The starting design was a nanobody set against an ABM domain-containing protein from Bacillales, whose sequence here may be a single domain of the protein. All structures and binding outcomes below came from a computational model, not from measurements.

Target sequence: MKNEQYVMELVLFKLKEGTDKDSFHKAAAELSDALQTQLPGFKERQLLHTSDETQWTDIVYWSDMQMAVAAMEKLKSVPAFQTFASMIDSKDIHLLHLIPVNLET

Starting nanobody, numbered sequentially rather than by an antibody scheme: QVQLVESGGGLVQAGGSLRLSCAASGITVIDNYMGWYRQAPGKERELVAGIEAFTGSTYYADSVKGRFTISRDNAKNTVYLQMNSLKPEDTAVYYCAANDVRALYEWYWGQGTQVTVSS

The predicted pose of the binder on its target:
Amino acid sequence: MKNEQYVMELVLFKLKEGTDKDSFHKAAAELSDALQTQLPGFKERQLLHTSDETQWTDIVYWSDMQMAVAAMEKLKSVPAFQTFASMIDSKDIHLLHLIPVNLET
Amino acid sequence: QVQLVESGGGLVQAGGSLRLSCAASGITVIDNYMGWYRQAPGKERELVAGIEAFTGSTYYADSVKGRFTISRDNAKNTVYLQMNSLKPEDTAVYYCAANDVRALYEWYWGQGTQVTVSS
């Protein structure tokens, strides 16, 4: 990671009301498998939530900005992404692409 | 109904400049990722420049850095690509694109505008 350029994709969202959490966790895991096997430039993913599970954050690391933006187009045709995204309340989604600041001396 | 309409393409001499416009309707450019893509004959479509929703953070393909500038005018709901120091290898059809994460990551594409750079 040091001296390596990467992009962090940060997505904040809520689940649709009544979403089964076990189904969502399964869909999220299937998406992780698809990211690793099908998306060029994928590096790592971390899915997180607030203590009351009302707000979720999906963090995905990409090798560069071109790969992160290309993934946005490719993911629409990936069945695991379609399933995962169908459980998300689309009204409150926020997406950012972030560049790391090197703070090491 | 979302529409993206590109304009400003044409024939220009190498070293010249063009400004492309993308007028959006059915979405707001501030709420969406907006990008310019291009496709030359026999090549795959490639990202040229992008501007992120809300923050307006911009990024560029290495081949155009320092020569092209993406911008948006939220009042006119329009995205621009200022292309300076044009080269023959910039010849392509240029497409405006939008990604709406709030519409389940829907992509919208314009019909494209031809840019031809003669030597």

The nanobody lay across a surface of helices, strands and a loop. Its Tyr33, Leu47, Tyr59, Asn99 and Trp107 covered the target's helical stretch of Met65, Val69, Met72 and Glu73. In CDR2, Glu52 hydrogen-bonded to the target strand at His97. CDR3 residues 101 to 105 reached the target's Phe81, Ala85, Ser90, Ile93 and Leu95, while Arg45 and Glu106 formed salt bridges with target Glu73 and Lys76, respectively. Each round mutated the baseline, the best design up to that point. Mutations always refer to the nanobody.

Round 1 tried Tyr33Phe in CDR1, where the tyrosine rested on the target's Val69 and Met72. Predicted binding was essentially unchanged, and the baseline stayed. Phe33 kept both contacts, suggesting that the ring did the packing and the hydroxyl added little.

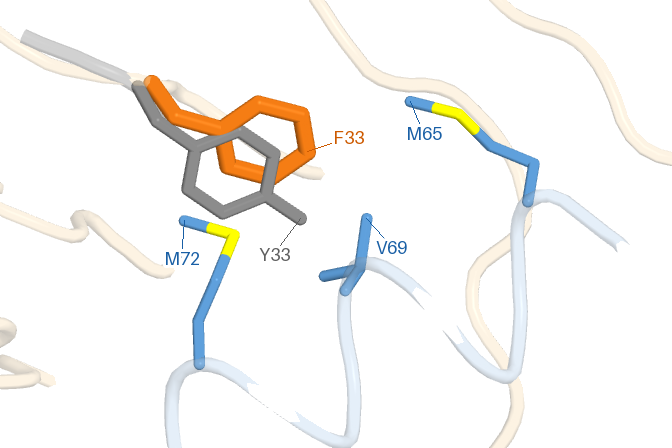
Tyr33Phe near target Met65, Val69 and Met72, with the old side chain gray, the new one orange and target residues blue. Throughout, dashed lines are the polar contacts of just the one model drawn; some don't hold up in repeat predictions, and the text doesn't count them.

Round 2 paired Tyr33Phe/Tyr59Phe. Tyr33 touched target Val69 and Met72, and Tyr59, in CDR2, touched Met65 and Val69. The pair was predicted to bind better and became the baseline. Both rings kept their partners. The nanobody's Leu47 backbone gained a hydrogen bond to target Gln66, and Arg102 gained one to the backbone of Ile93, while Glu52 lost its bond to the His97 backbone. Since Tyr33Phe alone was neutral, the gain probably needed Phe59, a less polar ring for a nonpolar patch.

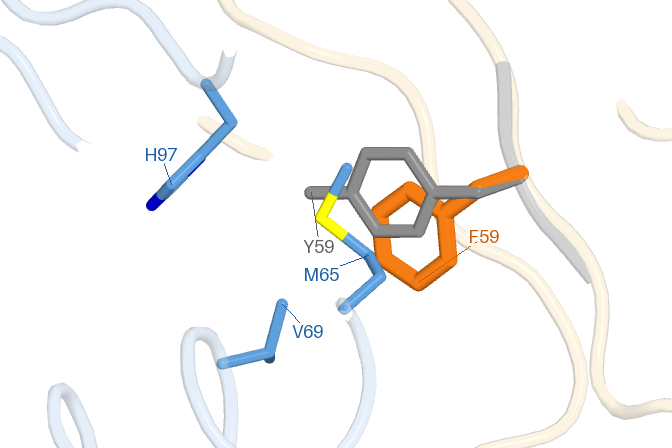
Tyr59Phe beside target Met65, Val69 and His97.

Round 3 changed CDR3 with Arg102Glu/Leu104Tyr/Tyr105Met. Arg102 bonded to the target's Ile93 backbone, Leu104 touched Ala85 and bonded to Lys76 through its own backbone, and Tyr105 lay against Phe81 and Leu95. The calculation disfavored the set. Glu102 only grazed Ser90 and Asp92, Tyr104 kept just Ala85, and Met105 kept just Phe81. Thinner packing and an acid near the target's Asp92 were both plausible costs, but could not be separated.

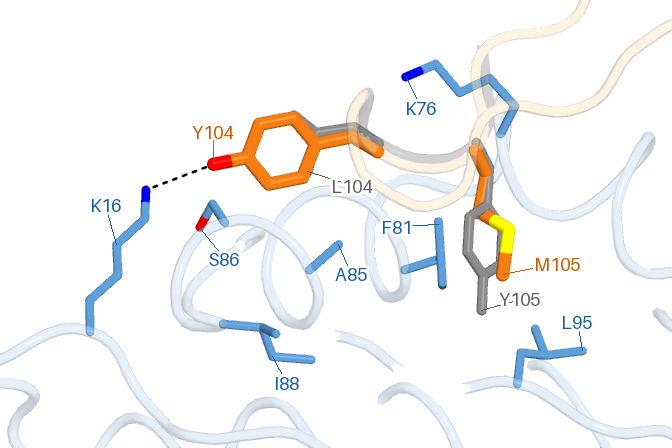
Tyr105Met and Leu104Tyr among target residues including Lys76, Phe81, Ala85 and Leu95.

In round 4 the mutation was Trp107Phe. This CDR3 tryptophan covered target Met72 and Glu73 and hydrogen-bonded to the Met72 backbone. The change was predicted to weaken binding. Phe107 touched the same residues without the hydrogen bond, and Arg102 lost its bond to Ile93, though the nanobody's Trp109 picked up Glu73. The smaller ring probably covered the helix less fully.

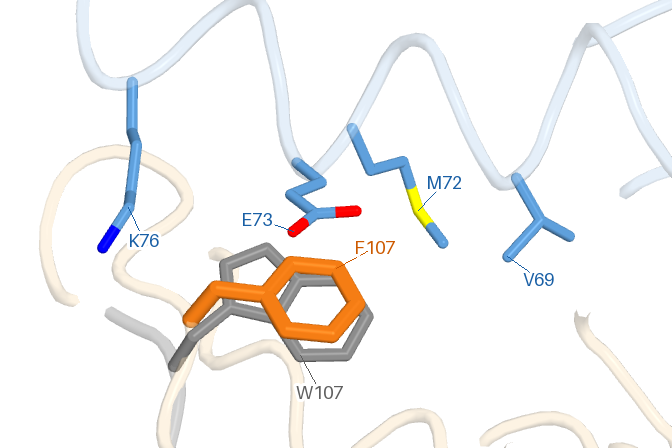
Trp107Phe against target Val69, Met72, Glu73 and Lys76.

Round 5 combined Phe33Tyr/Trp107Glu, replacing rings that both touched target Met72, with Phe33 also on Val69 and Trp107 on Glu73. This variant was predicted to bind worse. Tyr33 retained only Met72, Glu107 touched Lys76 instead of Met72 and Glu73, and the Leu47 bond to Gln66 disappeared. Tyrosine and phenylalanine at 33 had been interchangeable in round 1, which made removal of the tryptophan the likelier cause.

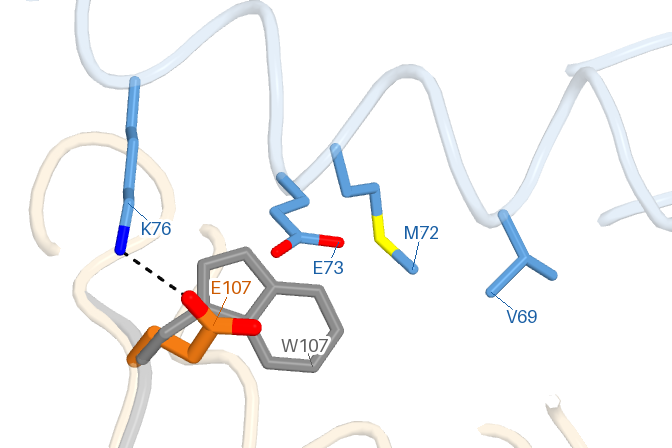
Trp107Glu with target Val69, Met72, Glu73 and Lys76.

Round 6 tested Trp107Lys, putting a positive charge where the indole met target Met72 and Glu73. It was disfavored by the calculation, leaving the round 2 baseline in place. Lys107 touched Glu73 without forming a salt bridge and left Met72. Contacts shifted elsewhere too, with Thr55 reaching target Leu96 and Phe59 losing Val69. Neither charge seemed able to replace a broad ring over the methionine.

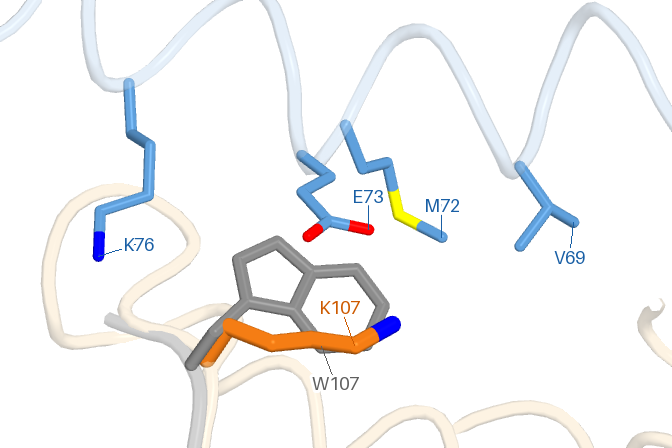
Trp107Lys alongside target Val69, Met72, Glu73 and Lys76.

Round 7 introduced Phe33Pro/Leu104Ala/Tyr105Phe. Phe33 sat on target Val69 and Met72, Leu104 contacted Lys76 and Ala85, and Tyr105 met Phe81 and Leu95. Predicted binding weakened sharply. The model could not place this nanobody reliably, so there were no new contacts to read. Proline may have distorted CDR1 and alanine removed nonpolar surface, but no single mutation could be blamed.

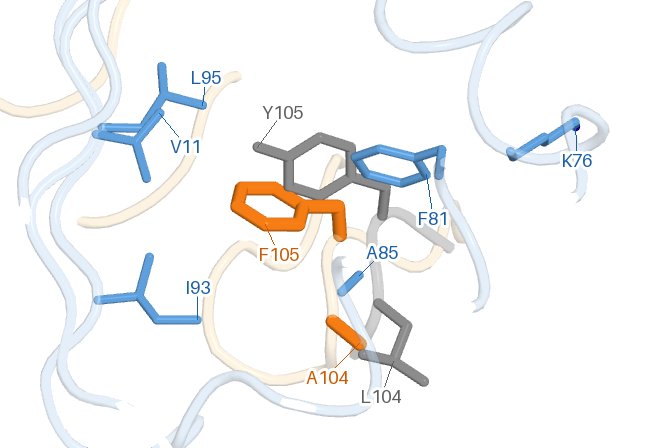
Tyr105Phe and Leu104Ala near target Lys76, Phe81, Ala85, Ile93 and Leu95.

Round 8 made Asn99Gly at the start of CDR3, where the asparagine leaned on target Met72. The calculation favored it, and it was carried forward. Gly99 had no consistent target contact. Instead, Glu52 gained packing with Met65, Phe54 with His94, and Glu106 with Lys76. Removing a polar side chain beside the methionine may have let the loops settle closer. Trp107 lost its hydrogen bond to Met72, suggesting that its bulk mattered more than that bond.

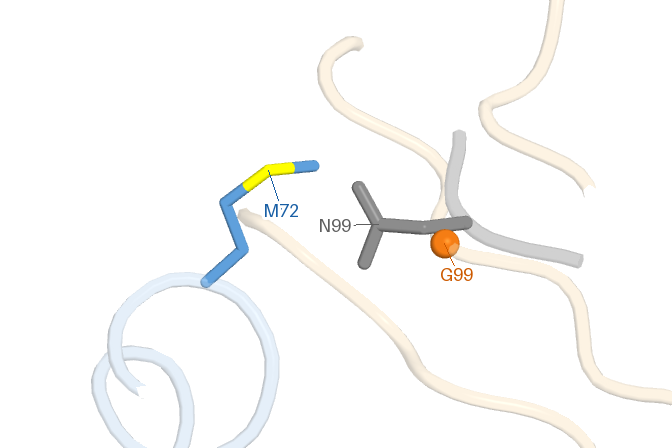
Asn99Gly next to target Met72.

Round 9 turned to CDR2 with Glu52Ser. The glutamate touched target Met65 and His97 and hydrogen-bonded to the histidine. The mutant was predicted to bind far worse, and no dependable pose emerged. Serine is short and uncharged, and probably could not sustain the link to His97.

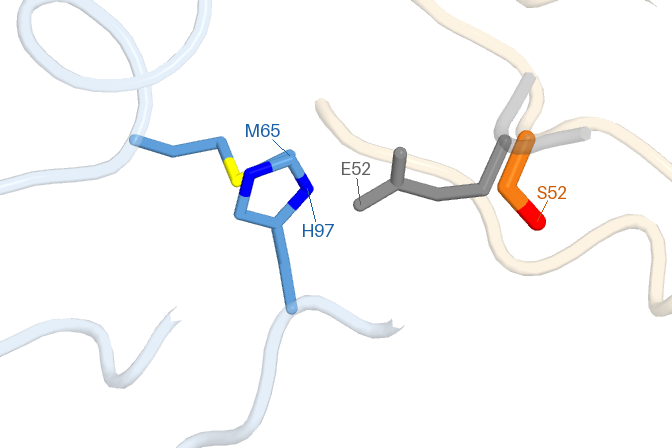
Glu52Ser laid onto the earlier design's pose, with target Met65 and His97.

Round 10 replaced the same glutamate, with its Met65 and His97 contacts, through Glu52Arg. The calculation strongly disfavored it. Again the binding arrangement was uncertain. Arginine has ample reach, but it donates hydrogen bonds where a carboxylate accepts them. Together with serine, it suggested that the target's His97 preferred an acidic partner.

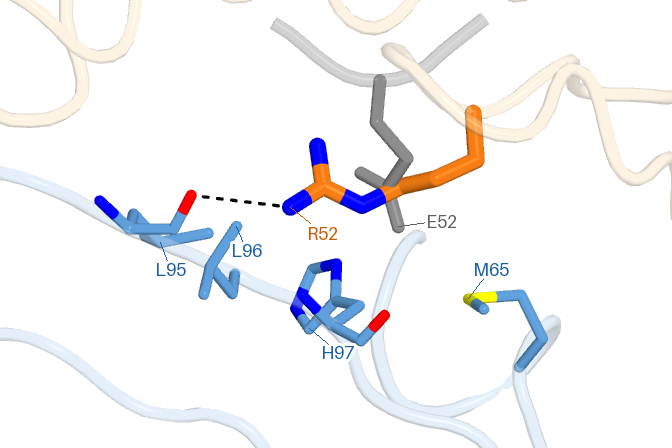
Glu52Arg near target Met65, Leu95, Leu96 and His97.

Round 11 tried Ile30Ser, at a CDR1 position with no lasting hold on the target. The mutation was predicted to strengthen binding and joined the baseline. Ser30 also stayed clear of the target, so the contacts did not explain the gain.

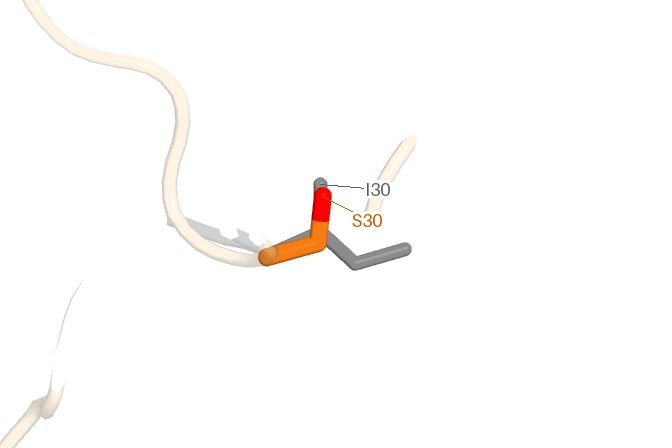
Ile30Ser, with no target residue close enough to be drawn.

Round 12 examined Phe54Pro in CDR2, whose ring rested on target His94. A large drop in binding was predicted. Pro54 made no stable contact, and the nanobody's Val101 lost target Leu95. Proline probably lacked the reach to cover this strand and may also have bent the loop.

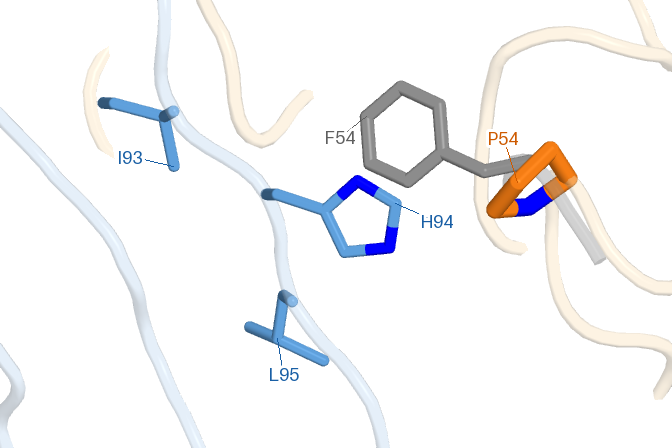
Phe54Pro by target Ile93, His94 and Leu95.

Round 13 exchanged three aromatics in Phe54Tyr/Tyr105Leu/Trp107Tyr. In this baseline Phe54 touched target His94, Tyr105 nestled among Met72, Leu75, Phe81 and Leu95, and Trp107 spanned Val69, Met72 and Glu73. The combination was predicted to bind much worse. Tyr54 drifted from His94, Leu105 kept only Phe81, and Tyr107 lost Val69. Packing had thinned at all three sites, and any of them could have contributed.

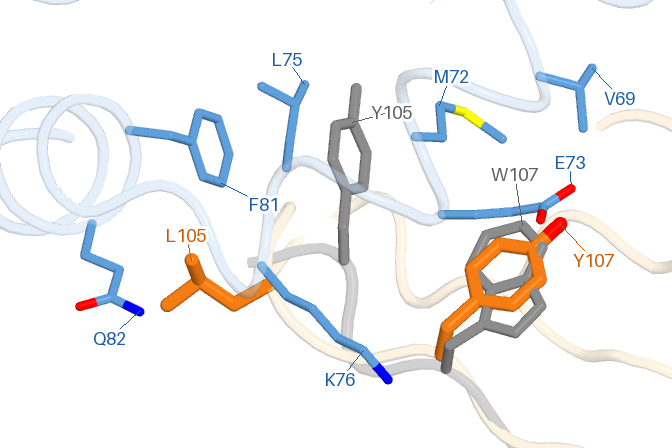
Tyr105Leu and Trp107Tyr among target Val69, Met72, Glu73, Leu75, Lys76 and Phe81.

Round 14 applied Phe33Leu/Phe59Tyr/Arg102Tyr. Phe33 contacted target Val69 and Met72, Phe59 contacted Met65 and Val69, and Arg102 only brushed Ser90, Lys91 and Ile93. The set was heavily disfavored by the calculation and gave no trustworthy pose. Tyr59 had been compatible with the starting complex, so suspicion fell more on the lost ring at 33 or the lost arginine, though neither change was tested alone.

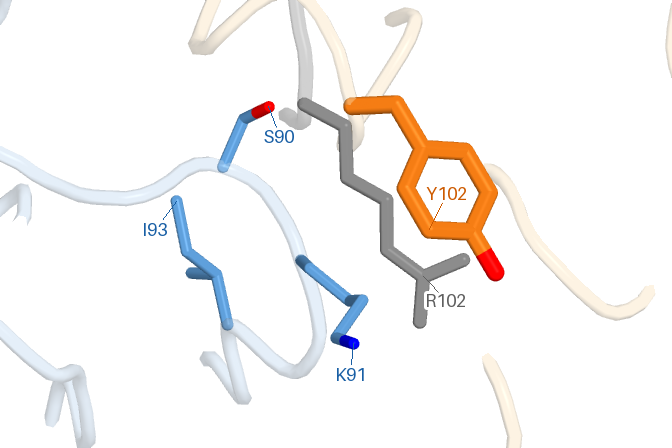
Arg102Tyr beside target Ser90, Lys91 and Ile93.

Round 15 brought together Asn32Ala/Phe54Trp. Asn32, in CDR1, had no regular target contact, while Phe54 touched His94. The double mutant was predicted to bind better and replaced the round 11 baseline. Ala32 remained off the target, but Trp54 spread across Ile93, His94 and Leu95, and the nanobody's Ala103 backbone gained a hydrogen bond to target Lys76. Wider coverage of the strand by the indole was a plausible reason, although an indirect effect of Ala32 could not be excluded.

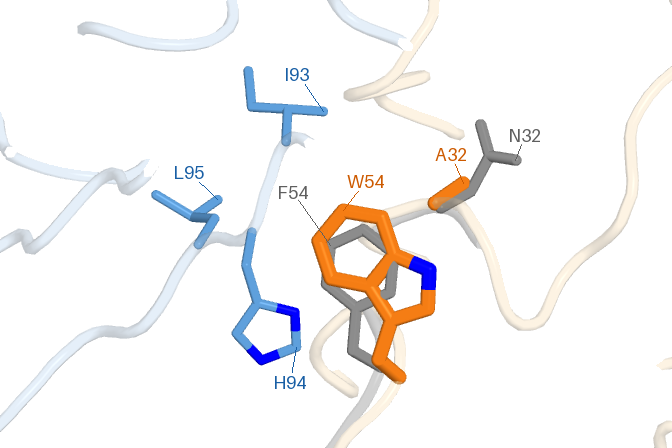
Phe54Trp and Asn32Ala, with target Ile93, His94 and Leu95.

Round 16 tested Glu52Asp/Val101Ile/Leu104Phe. Glu52 bonded to target His97, Val101 touched Leu95, and Leu104 lay on Phe81, Ala85 and Ser90. The calculation favored the trio, and all three were kept. Asp52 preserved the acid and hydrogen-bonded to both the side chain and backbone of His97. Ile101 added Ile93, and Phe104 added Ile88 and Ile93. The larger nonpolar side chains appeared to fill the space between the target's helix and strand more fully, but the credit could not be divided among the three.

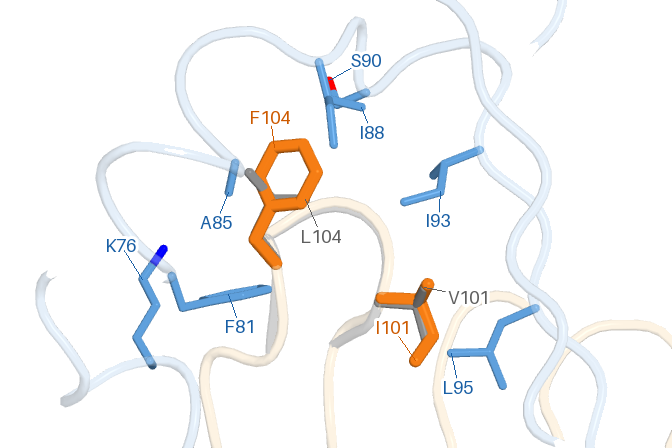
Leu104Phe and Val101Ile against target Phe81, Ala85, Ile88, Ser90, Ile93 and Leu95.

Round 17 made Trp54Ile/Phe104Leu. Trp54 now lay on target His94 and Leu95, and Phe104 on Phe81, Ala85, Ile88, Ser90 and Ile93. The pair was predicted to weaken binding greatly and was not kept. Ile54 scarcely reached His94, Leu104 held only Ala85, and the Ala103 bond to Lys76 was lost. Hydrophobicity alone seemed insufficient without the rings' breadth, though the two mutations were not separated.

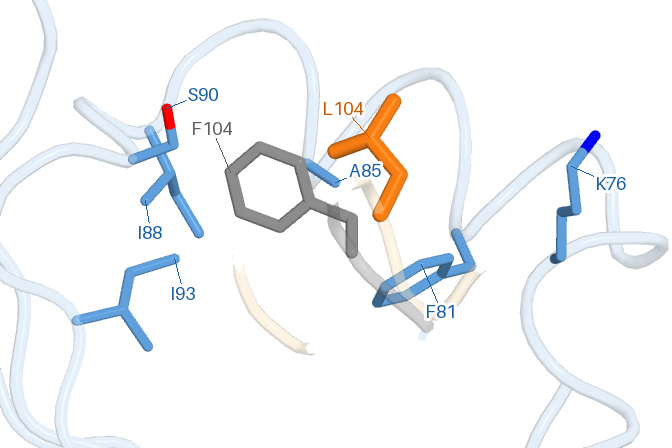
Phe104Leu near target Lys76, Phe81, Ala85, Ile88, Ser90 and Ile93.

The best design overall was the round 16 baseline, carrying Ile30Ser/Asn32Ala/Tyr33Phe/Glu52Asp/Phe54Trp/Tyr59Phe/Asn99Gly/Val101Ile/Leu104Phe. It was predicted to bind far better than the start, with a confidently modelled interface.

Final nanobody sequence: QVQLVESGGGLVQAGGSLRLSCAASGITVSDAFMGWYRQAPGKERELVAGIDAWTGSTFYADSVKGRFTISRDNAKNTVYLQMNSLKPEDTAVYYCAAGDIRAFYEWYWGQGTQVTVSS

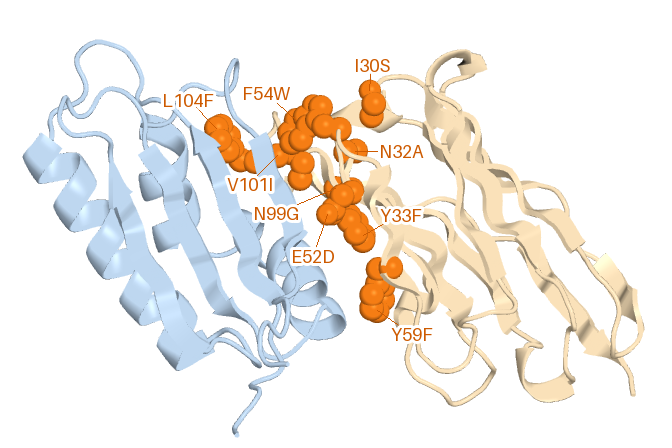
The whole final complex, with the target pale blue, the nanobody pale orange and side chains that differ from the start as orange spheres.

Against this target, the predictions favored broad nonpolar coverage held in place by a few polar contacts. On the target helix from Met65 to Glu73, they favored an aromatic ring at nanobody position 33, phenylalanine at 59 and tryptophan at 107, with glycine at 99. The target surface formed by Leu75, Phe81, Ala85, Ile88, Ile93 and Leu95 was best covered by Ile101, Phe104 and Tyr105, and the strand at His94 and Leu95 by Trp54. Several of these preferences rested on combined mutations.

The clearest polar preference was an acid at nanobody position 52 facing target His97. The best design also paired Glu106 with target Lys76, Tyr37 with Glu73, and Arg102 with the backbone of Ser90 and Lys91. The predictions argued against serine or arginine at 52, proline at 54, and a smaller ring or a charge at 107, as well as combinations that stripped the rings from 33, 54, 104 or 105.